# Nanobody variants against an HPF/RaiA family protein from Silanimonas

The target was a ribosome-associated protein of the HPF/RaiA family from Silanimonas. The site combined its N-terminal strand with a neighbouring helical surface bearing both hydrophobic and charged side chains. All structures and binding outcomes here were computed, and none was measured experimentally.

Target sequence: MRIDLLHRHHPRHADLHDAVLRRALRLLGRVADRIEGLAVSVADLNGPKGGIDRQCQVGAKLRDGRMLHVRARSSEIGKAIDAALHKLSRRIVCDQQRRHSLRRHARSPADRAMATR

Starting nanobody: QVQLQESGGGLVQAGGSLRLSCTTSGFTSPNGVLSWFRQAPGEEREFVGAIARSSGRTDYADSVKGRFTISRDNAKNTFYLQMNSLKTEDTAVYYCAALDFLAASPLKIIIKLYWGQGTQVTVSS

Backbone model:
């Protein structure tokens, strides 16, 4: 698994690098064998008012060639990173379950809506 | 190329202690993250904990907080997992893992994840 980390507007190199790396190991380590690469982009959004102004976007290239993209926003950059990586982990797991189900049986559209089955 | 080798696994009784070692080589910078993972039979690989190479900051899974401690000896290129108050559910193959910096610029860091071969820890009741 390769990780490309991109900063926008607020390059807090040491703290941000450490936060992304430790969180990526914790949240994605169990599925790391399925990930060829990640692109992690963090930004401070220019909202006039609101407090939810930190964004994390994560693109993943899976070893099967598919590409996943997730994003999350929060008032704190660490929370935005956690939320984005958690969404990606969930999508990788759900994507595997969906592919397994589709390979085994061609089914009605209702089956596609029941991801937790 | 980063190379990782675990040692110190074995059989231990519940309530006992064990210390795992991971010897590292081939890092391209003093930065990066060292980590322990484990995998029980039929389970997915699980995060145990991590230590930042430069700062020494640690992070642990909730299931091991207060019982396991990660430490490092940078002069020996070795980091450790001290496991105390072991439970039967701690039985697993333990892997060391590392993130190493391959390239960096002010805007982009390329990092690669490396794995060791694993060492078996068995906790008997």
């Amino acid at each position: 698994m390769r990780i490309d980390l991109l900063h926008r507007h607020h390059p807090r190199h040491a703290d941000l690098h450490d936060a992304v790396l430790r969180r990526a190991l914790r949240l994605l380590g169990r599925v790391a064998d399925r990930i060829e690469g990640l692109a992690v982009s963090v930004a401070d959004l220019n909202g006039p008012k609101g407090g939810i102004d930190r964004q994390c976007q994560v693109g993943a290239k899976l070893r099967d060639g598919r590409m996943l993209h997730v994003r999350a926003r929060s008032s704190e950059i660490g929370k935005a990173i956690d939320a984005a990586l958690h969404k990606l982990s969930r999508r990788i797991v759900c994507d595997q379950q969906r592919r397994h189900s589709l390979r085994r049986h061609a089914r009605s559209p209702a089956d596609r809506a029941m991801a937790t089955r | 190329q980063v190379q990782l080798q675990e040692s110190g696994g074995g059989l231990v009784q519940a309530g006992g202690s064990l210390r795992l070692s991971c010897t590292t080589s081939g890092f391209t910078s003093p930065n990066g993250v060292l980590s322990w993972f484990r995998q029980a039979p039929g389970e997915e690989r699980e995060f145990v904990g991590a230590i930042a190479r430069s700062s020494g900051r640690t992070d642990y899974a909730d299931s091991v907080k207060g019982r396991f401690t990660i430490s490092r000896d940078n002069a020996k290129n070795t980091f450790y997992l001290q496991m105390n108050s072991l439970k039967t559910e701690d039985t697993a193959v333990y892997y060391c893992a590392a993130l190493d910096f391959l390239a960096a610029s002010p805007l982009k860091i390329i990092i690669k994840l490396y794995w060791g071969q694993g060492t078996q820890v068995t906790v008997s009741s």

In the starting design, the first lead, the binder's CDR3 paired its backbone with target Met1, Ile3 and Leu5. Hydrophobic binder residues covered target Leu21 and Leu25, while acidic ones met target Arg22, Arg26 and Arg30. Every swap below was made in the binder, and each variant was built on the current lead and compared with it.

1. Ile110→Leu changed a CDR3 residue that rested against target Arg2. The variant came out behind in the prediction and could not be placed reliably. Isoleucine's β-branching may have suited this extended stretch of backbone better.

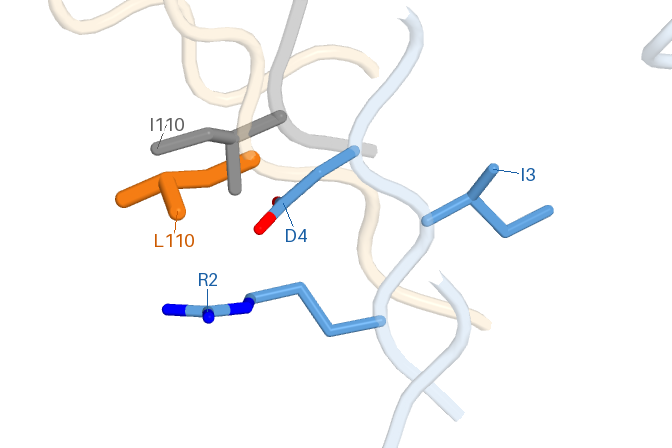
Ile110→Leu overlaid on the lead's pose, with the old side chain gray, the new one orange, and target Arg2, Ile3 and Asp4 blue. Only one of the repeated predictions is pictured each time, with dashes for its possible hydrogen bonds; only those that persist from model to model count as bonds in the text.

2. Leu113→Glu replaced a CDR3 residue that met target Met1 through both packing and a backbone hydrogen bond. The modelled interaction became much weaker, with no dependable pose. A carboxylate was probably a poor partner for the nonpolar methionine side chain.

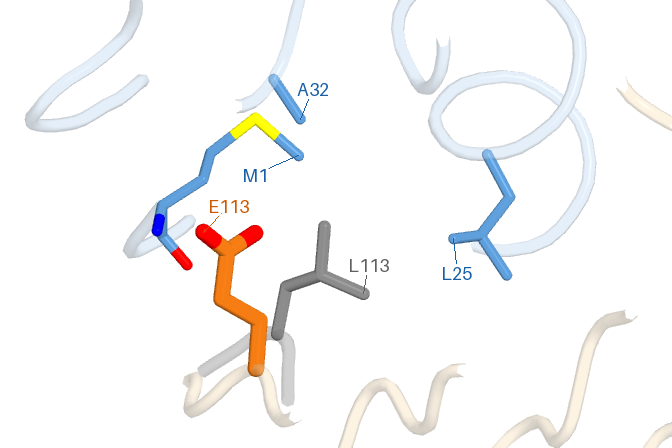
Leu113→Glu overlaid on the lead's pose, near target Met1, Leu25 and Ala32.

3. Ile110→Asn/Leu113→Glu altered the residues touching target Arg2 and Met1. Predicted affinity decreased sharply, and the binding geometry was uncertain. The glutamate alone had caused a large loss, so the asparagine's effect could not be read.

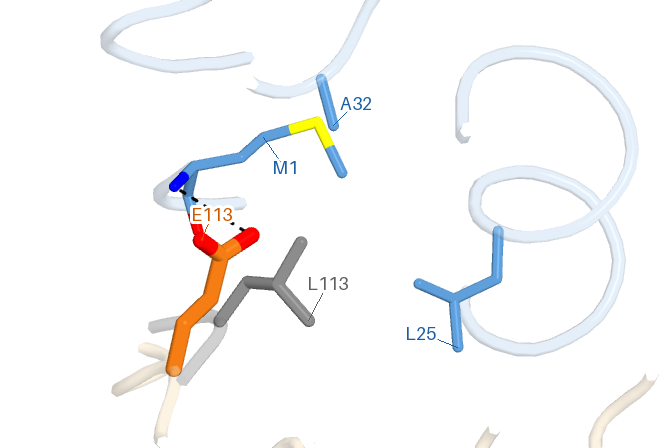
Leu113→Glu with target Met1, Leu25 and Ala32.

4. Leu107→Ala shortened a CDR3 residue that only grazed target Leu5, Leu6 and His7. The prediction hardly moved, and the lead was kept. Alanine made no persistent target contact, and the leucine side chain had apparently contributed little.

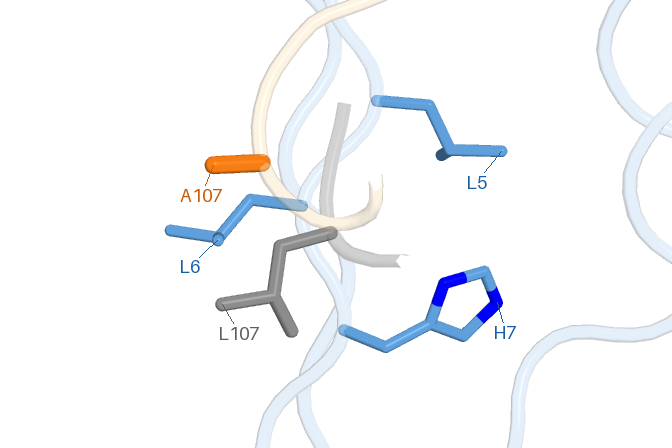
Leu107→Ala beside target Leu5, Leu6 and His7.

5. Lys108→Gln/Ile111→Val changed two CDR3 residues: the lysine lay against target Asp4, while the isoleucine paired with the backbone of target Ile3 and touched Leu21. The variant finished about level in silico and was not retained. In a shifted pose, glutamine kept the Asp4 contact and added a backbone bond to target Leu5, while valine touched Ile3 and Leu21 without the earlier bond. Gains and losses may have cancelled.

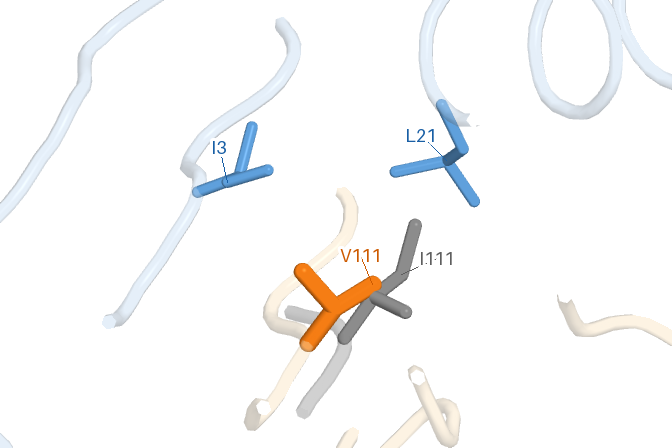
Ile111→Val with target Ile3 and Leu21.

6. Leu99→Val trimmed a CDR3 side chain that covered target Leu21 and Leu25. It underperformed in silico and gave no trustworthy pose. Valine may have been too short to reach across both leucines.

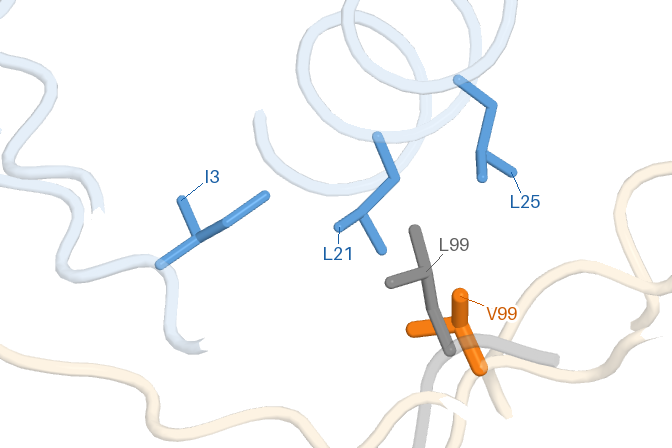
Leu99→Val near target Ile3, Leu21 and Leu25.

7. Leu99→Phe put an aromatic ring in place of the same leucine, opposite target Leu21 and Leu25. Predicted affinity decreased, and no reliable contacts were available to explain why. Since the position stayed hydrophobic, shape was a possible cause.

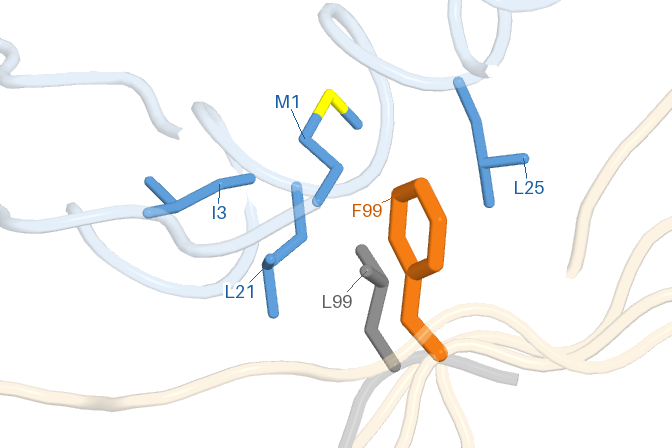
Leu99→Phe among target Met1, Ile3, Leu21 and Leu25.

8. Lys108→Phe exchanged the lysine beside target Asp4 for an aromatic residue. This variant was expected to be a weaker binder, and its placement was unresolved. A polar side chain, such as lysine or the earlier glutamine, probably suited the acidic neighbour better.

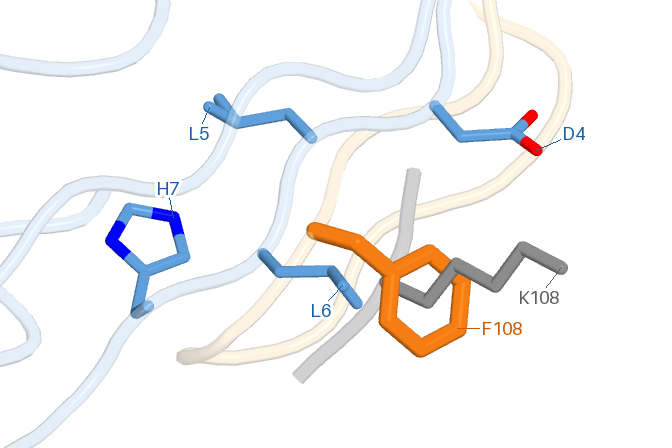
Lys108→Phe overlaid on the lead's pose, alongside target Asp4, Leu5, Leu6 and His7.

9. Leu99→Lys introduced a charge where the binder met target Leu21 and Leu25. It came out far behind in the prediction, without a settled pose. The likely cost was stripping water from a charged group on a nonpolar patch.

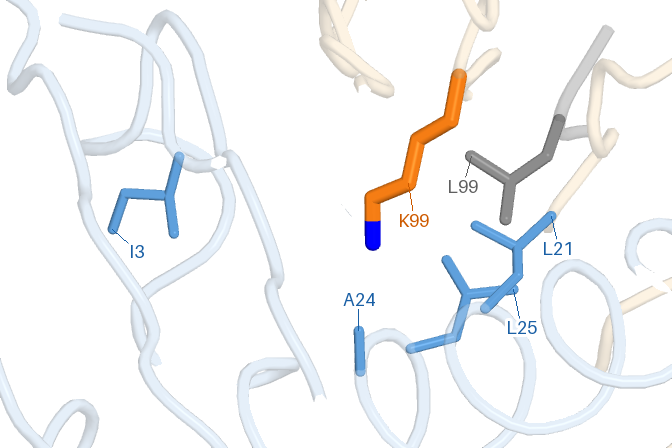
Leu99→Lys with target Ile3, Leu21, Ala24 and Leu25.

10. Ile111→Ala cut back the residue that bonded to the backbone of target Ile3 and touched Leu21. The modelled interaction became much stronger, and this variant became the current lead. Alanine kept both contacts, while binder Leu99 reached target Ile3 and binder Leu113 reached target Leu25. Removing bulk probably let CDR3 settle closer to the target.

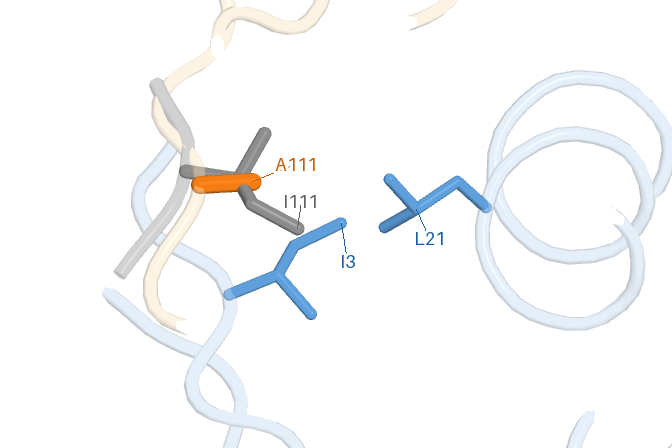
Ile111→Ala facing target Ile3 and Leu21.

11. Leu107→Asn changed a residue that, in the new lead, shared a backbone hydrogen bond with target His7. Predicted affinity increased, and the swap was carried forward. Asparagine preserved the bond and also lay against the histidine, perhaps because a compact polar group suited this edge of the site.

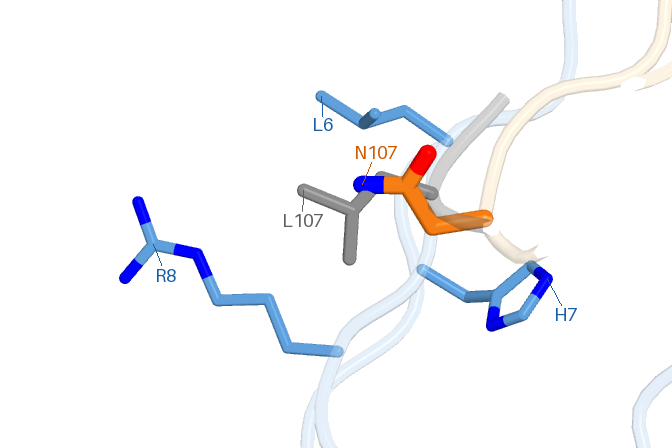
Leu107→Asn beside target Leu6, His7 and Arg8.

12. Ala111→Leu enlarged the residue paired with target Ile3 and touching Leu21. The variant underperformed by a wide margin in silico, and its position on the target was uncertain. Leucine presumably brought back the crowding that alanine had relieved.

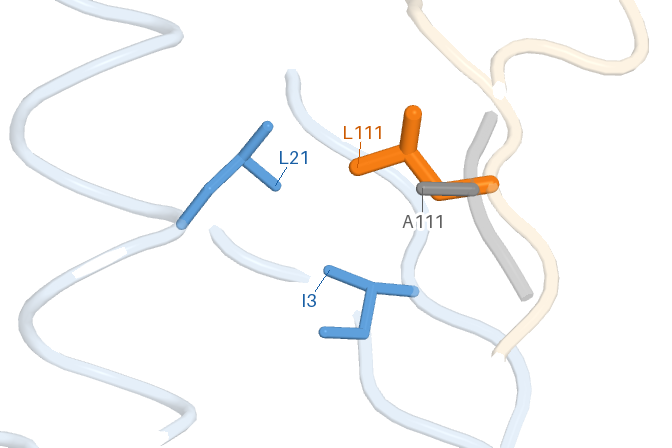
Ala111→Leu with target Ile3 and Leu21.

13. Val33→Asp/Ile109→Tyr replaced a CDR1 residue touching target Leu21, Arg22 and Leu25, and a CDR3 residue that paired with target Leu5 and touched His17. Predicted affinity fell steeply. Aspartate kept Arg22 but lost both leucines and sat near the like charge of target Asp18. Tyrosine retained the old contacts, leaned on Leu5 and hydrogen-bonded to target Arg12. Among other shifts, binder Asp59 moved its salt bridge from target Arg22 to Arg26, and binder Pro106 lost its bond to target His7. The aspartate seemed the likelier cause, though neither swap was tested alone.

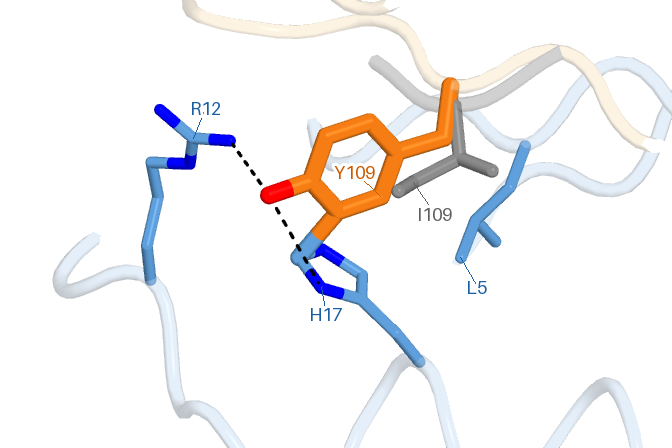
Ile109→Tyr near target Leu5, Arg12 and His17.

14. Phe101→Val/Ile109→Val shrank two CDR3 residues touching target His17, the first also contacting target Leu21 and the second pairing with Leu5. The variant came out ahead in the prediction and became the current lead. Binder Val101 only brushed Leu21, while Val109 kept its predecessor's contacts. Binder Pro106 gained contact with target His13, and binder Ile110 lost target Arg2. Less bulk may have helped the loop reseat, but the two effects could not be separated.

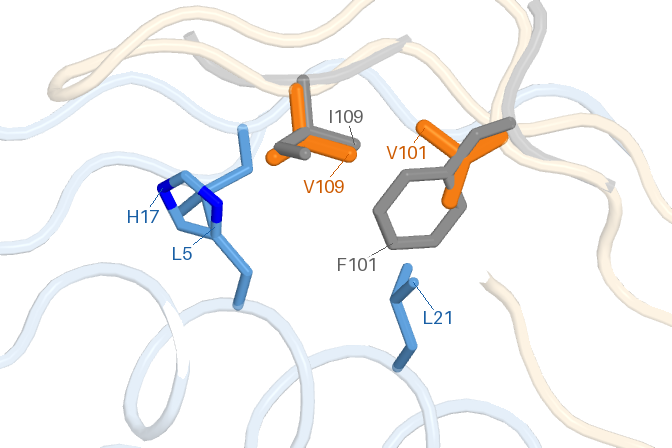
Phe101→Val/Ile109→Val with target Leu5, His17 and Leu21.

15. Asp59→Tyr replaced the CDR2 residue that formed a salt bridge with target Arg22. Predicted affinity was essentially unchanged, so aspartate stayed. Tyrosine lay against the arginine and hydrogen-bonded to it, and binder Ser35 reached target Leu25. These contacts plausibly made up for the lost charge pair.

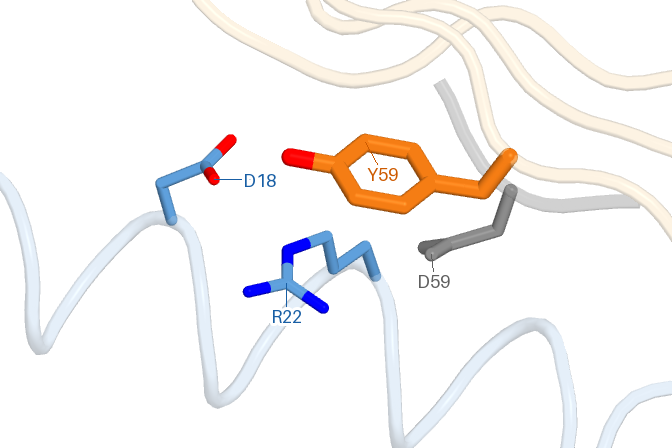
Asp59→Tyr near target Asp18 and Arg22.

16. Leu99→Trp/Pro106→Tyr changed the leucine covering target Ile3, Leu21 and Leu25, and the CDR3 proline that bonded to target His7 and touched His13. The modelled interaction stayed about as strong, and neither swap was kept. Tryptophan added contact with target Met1 and a hydrogen bond to the Leu21 backbone, while tyrosine added a backbone bond to His13. Binder Ala111 lost its contact with target Leu21, however, so the extra bulk may have traded one fit for another.

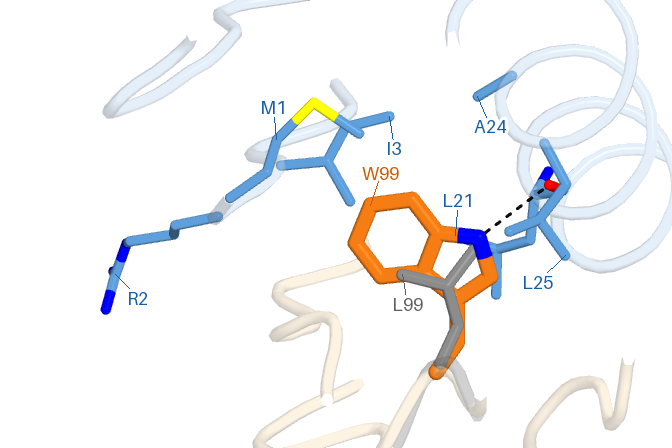
Leu99→Trp among target Met1, Arg2, Ile3, Leu21, Ala24 and Leu25.

17. Ser55→Arg/Arg57→Thr altered CDR2, where the serine skimmed target Asp18 and the arginine sat near the like charge of target Arg22. The variant roughly tied in the prediction, leaving the lead in place. Threonine rested on Arg22, while the new arginine formed a salt bridge with target Asp15 but approached target Arg12. One repulsion may simply have replaced another.

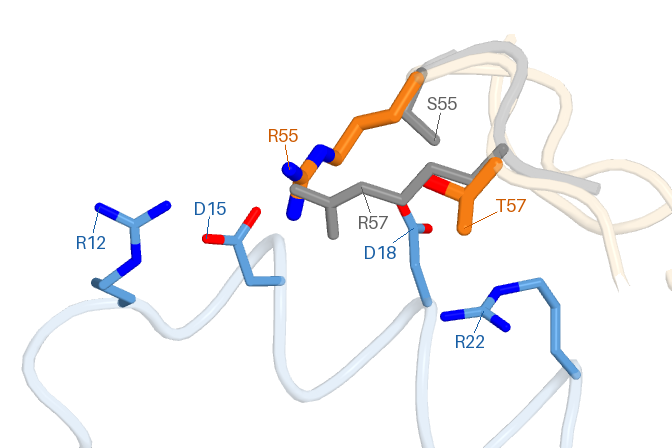
Ser55→Arg/Arg57→Thr with target Arg12, Asp15, Asp18 and Arg22.

18. Ala111→Ile restored the starting residue where alanine paired with target Ile3 and touched Leu21. The result was expected to be a much weaker binder. Isoleucine kept those contacts, and binder Lys108 gained a salt bridge with target Asp4. However, binder Pro106 lost target His7 and His13, and binder Leu113 lost target Leu25, suggesting that bulk here disturbed the loop on both sides.

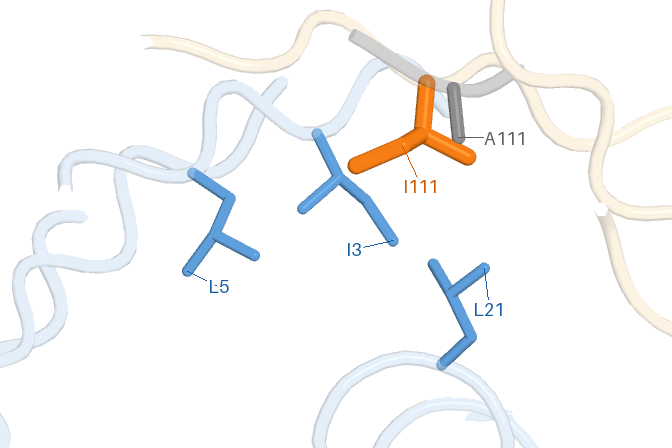
Ala111→Ile beside target Ile3, Leu5 and Leu21.

The best design overall was variant 14, carrying Phe101→Val/Leu107→Asn/Ile109→Val/Ile111→Ala. It far outperformed the start in silico, with a confidently modelled interface.

Final nanobody: QVQLQESGGGLVQAGGSLRLSCTTSGFTSPNGVLSWFRQAPGEEREFVGAIARSSGRTDYADSVKGRFTISRDNAKNTFYLQMNSLKTEDTAVYYCAALDVLAASPNKVIAKLYWGQGTQVTVSS

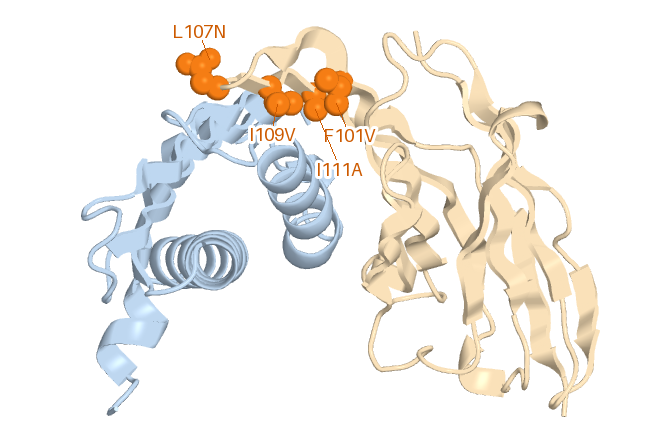
The final complex, with the target pale blue, the binder pale orange, and side chains that differ from the start as orange spheres.

The predictions favored a binder whose CDR3 ran along the target's N-terminal strand, with positions 107, 109, 111 and 113 making backbone bonds to target His7, Leu5, Ile3 and Met1, respectively. The clearest preference was for a small alanine at binder position 111. Asparagine suited 107, isoleucine 110 and leucine 113, while valines at 101 and 109 were favored as a pair.

On the helix, the models favored hydrophobic cover for target Leu21 and Leu25 from binder Val33 and Leu99, joined at Leu25 by the untested framework residues Phe37 and Phe47. Salt bridges linked binder Asp59 to target Arg22 and binder Arg45 to target Asp33, although tyrosine served about as well at 59. The predictions argued most strongly against leucine or isoleucine at binder position 111 and against charges facing nonpolar surface, namely lysine at 99, glutamate at 113 and probably aspartate at 33. Valine or phenylalanine at 99, phenylalanine at 108 and leucine at 110 carried smaller but clear predicted costs.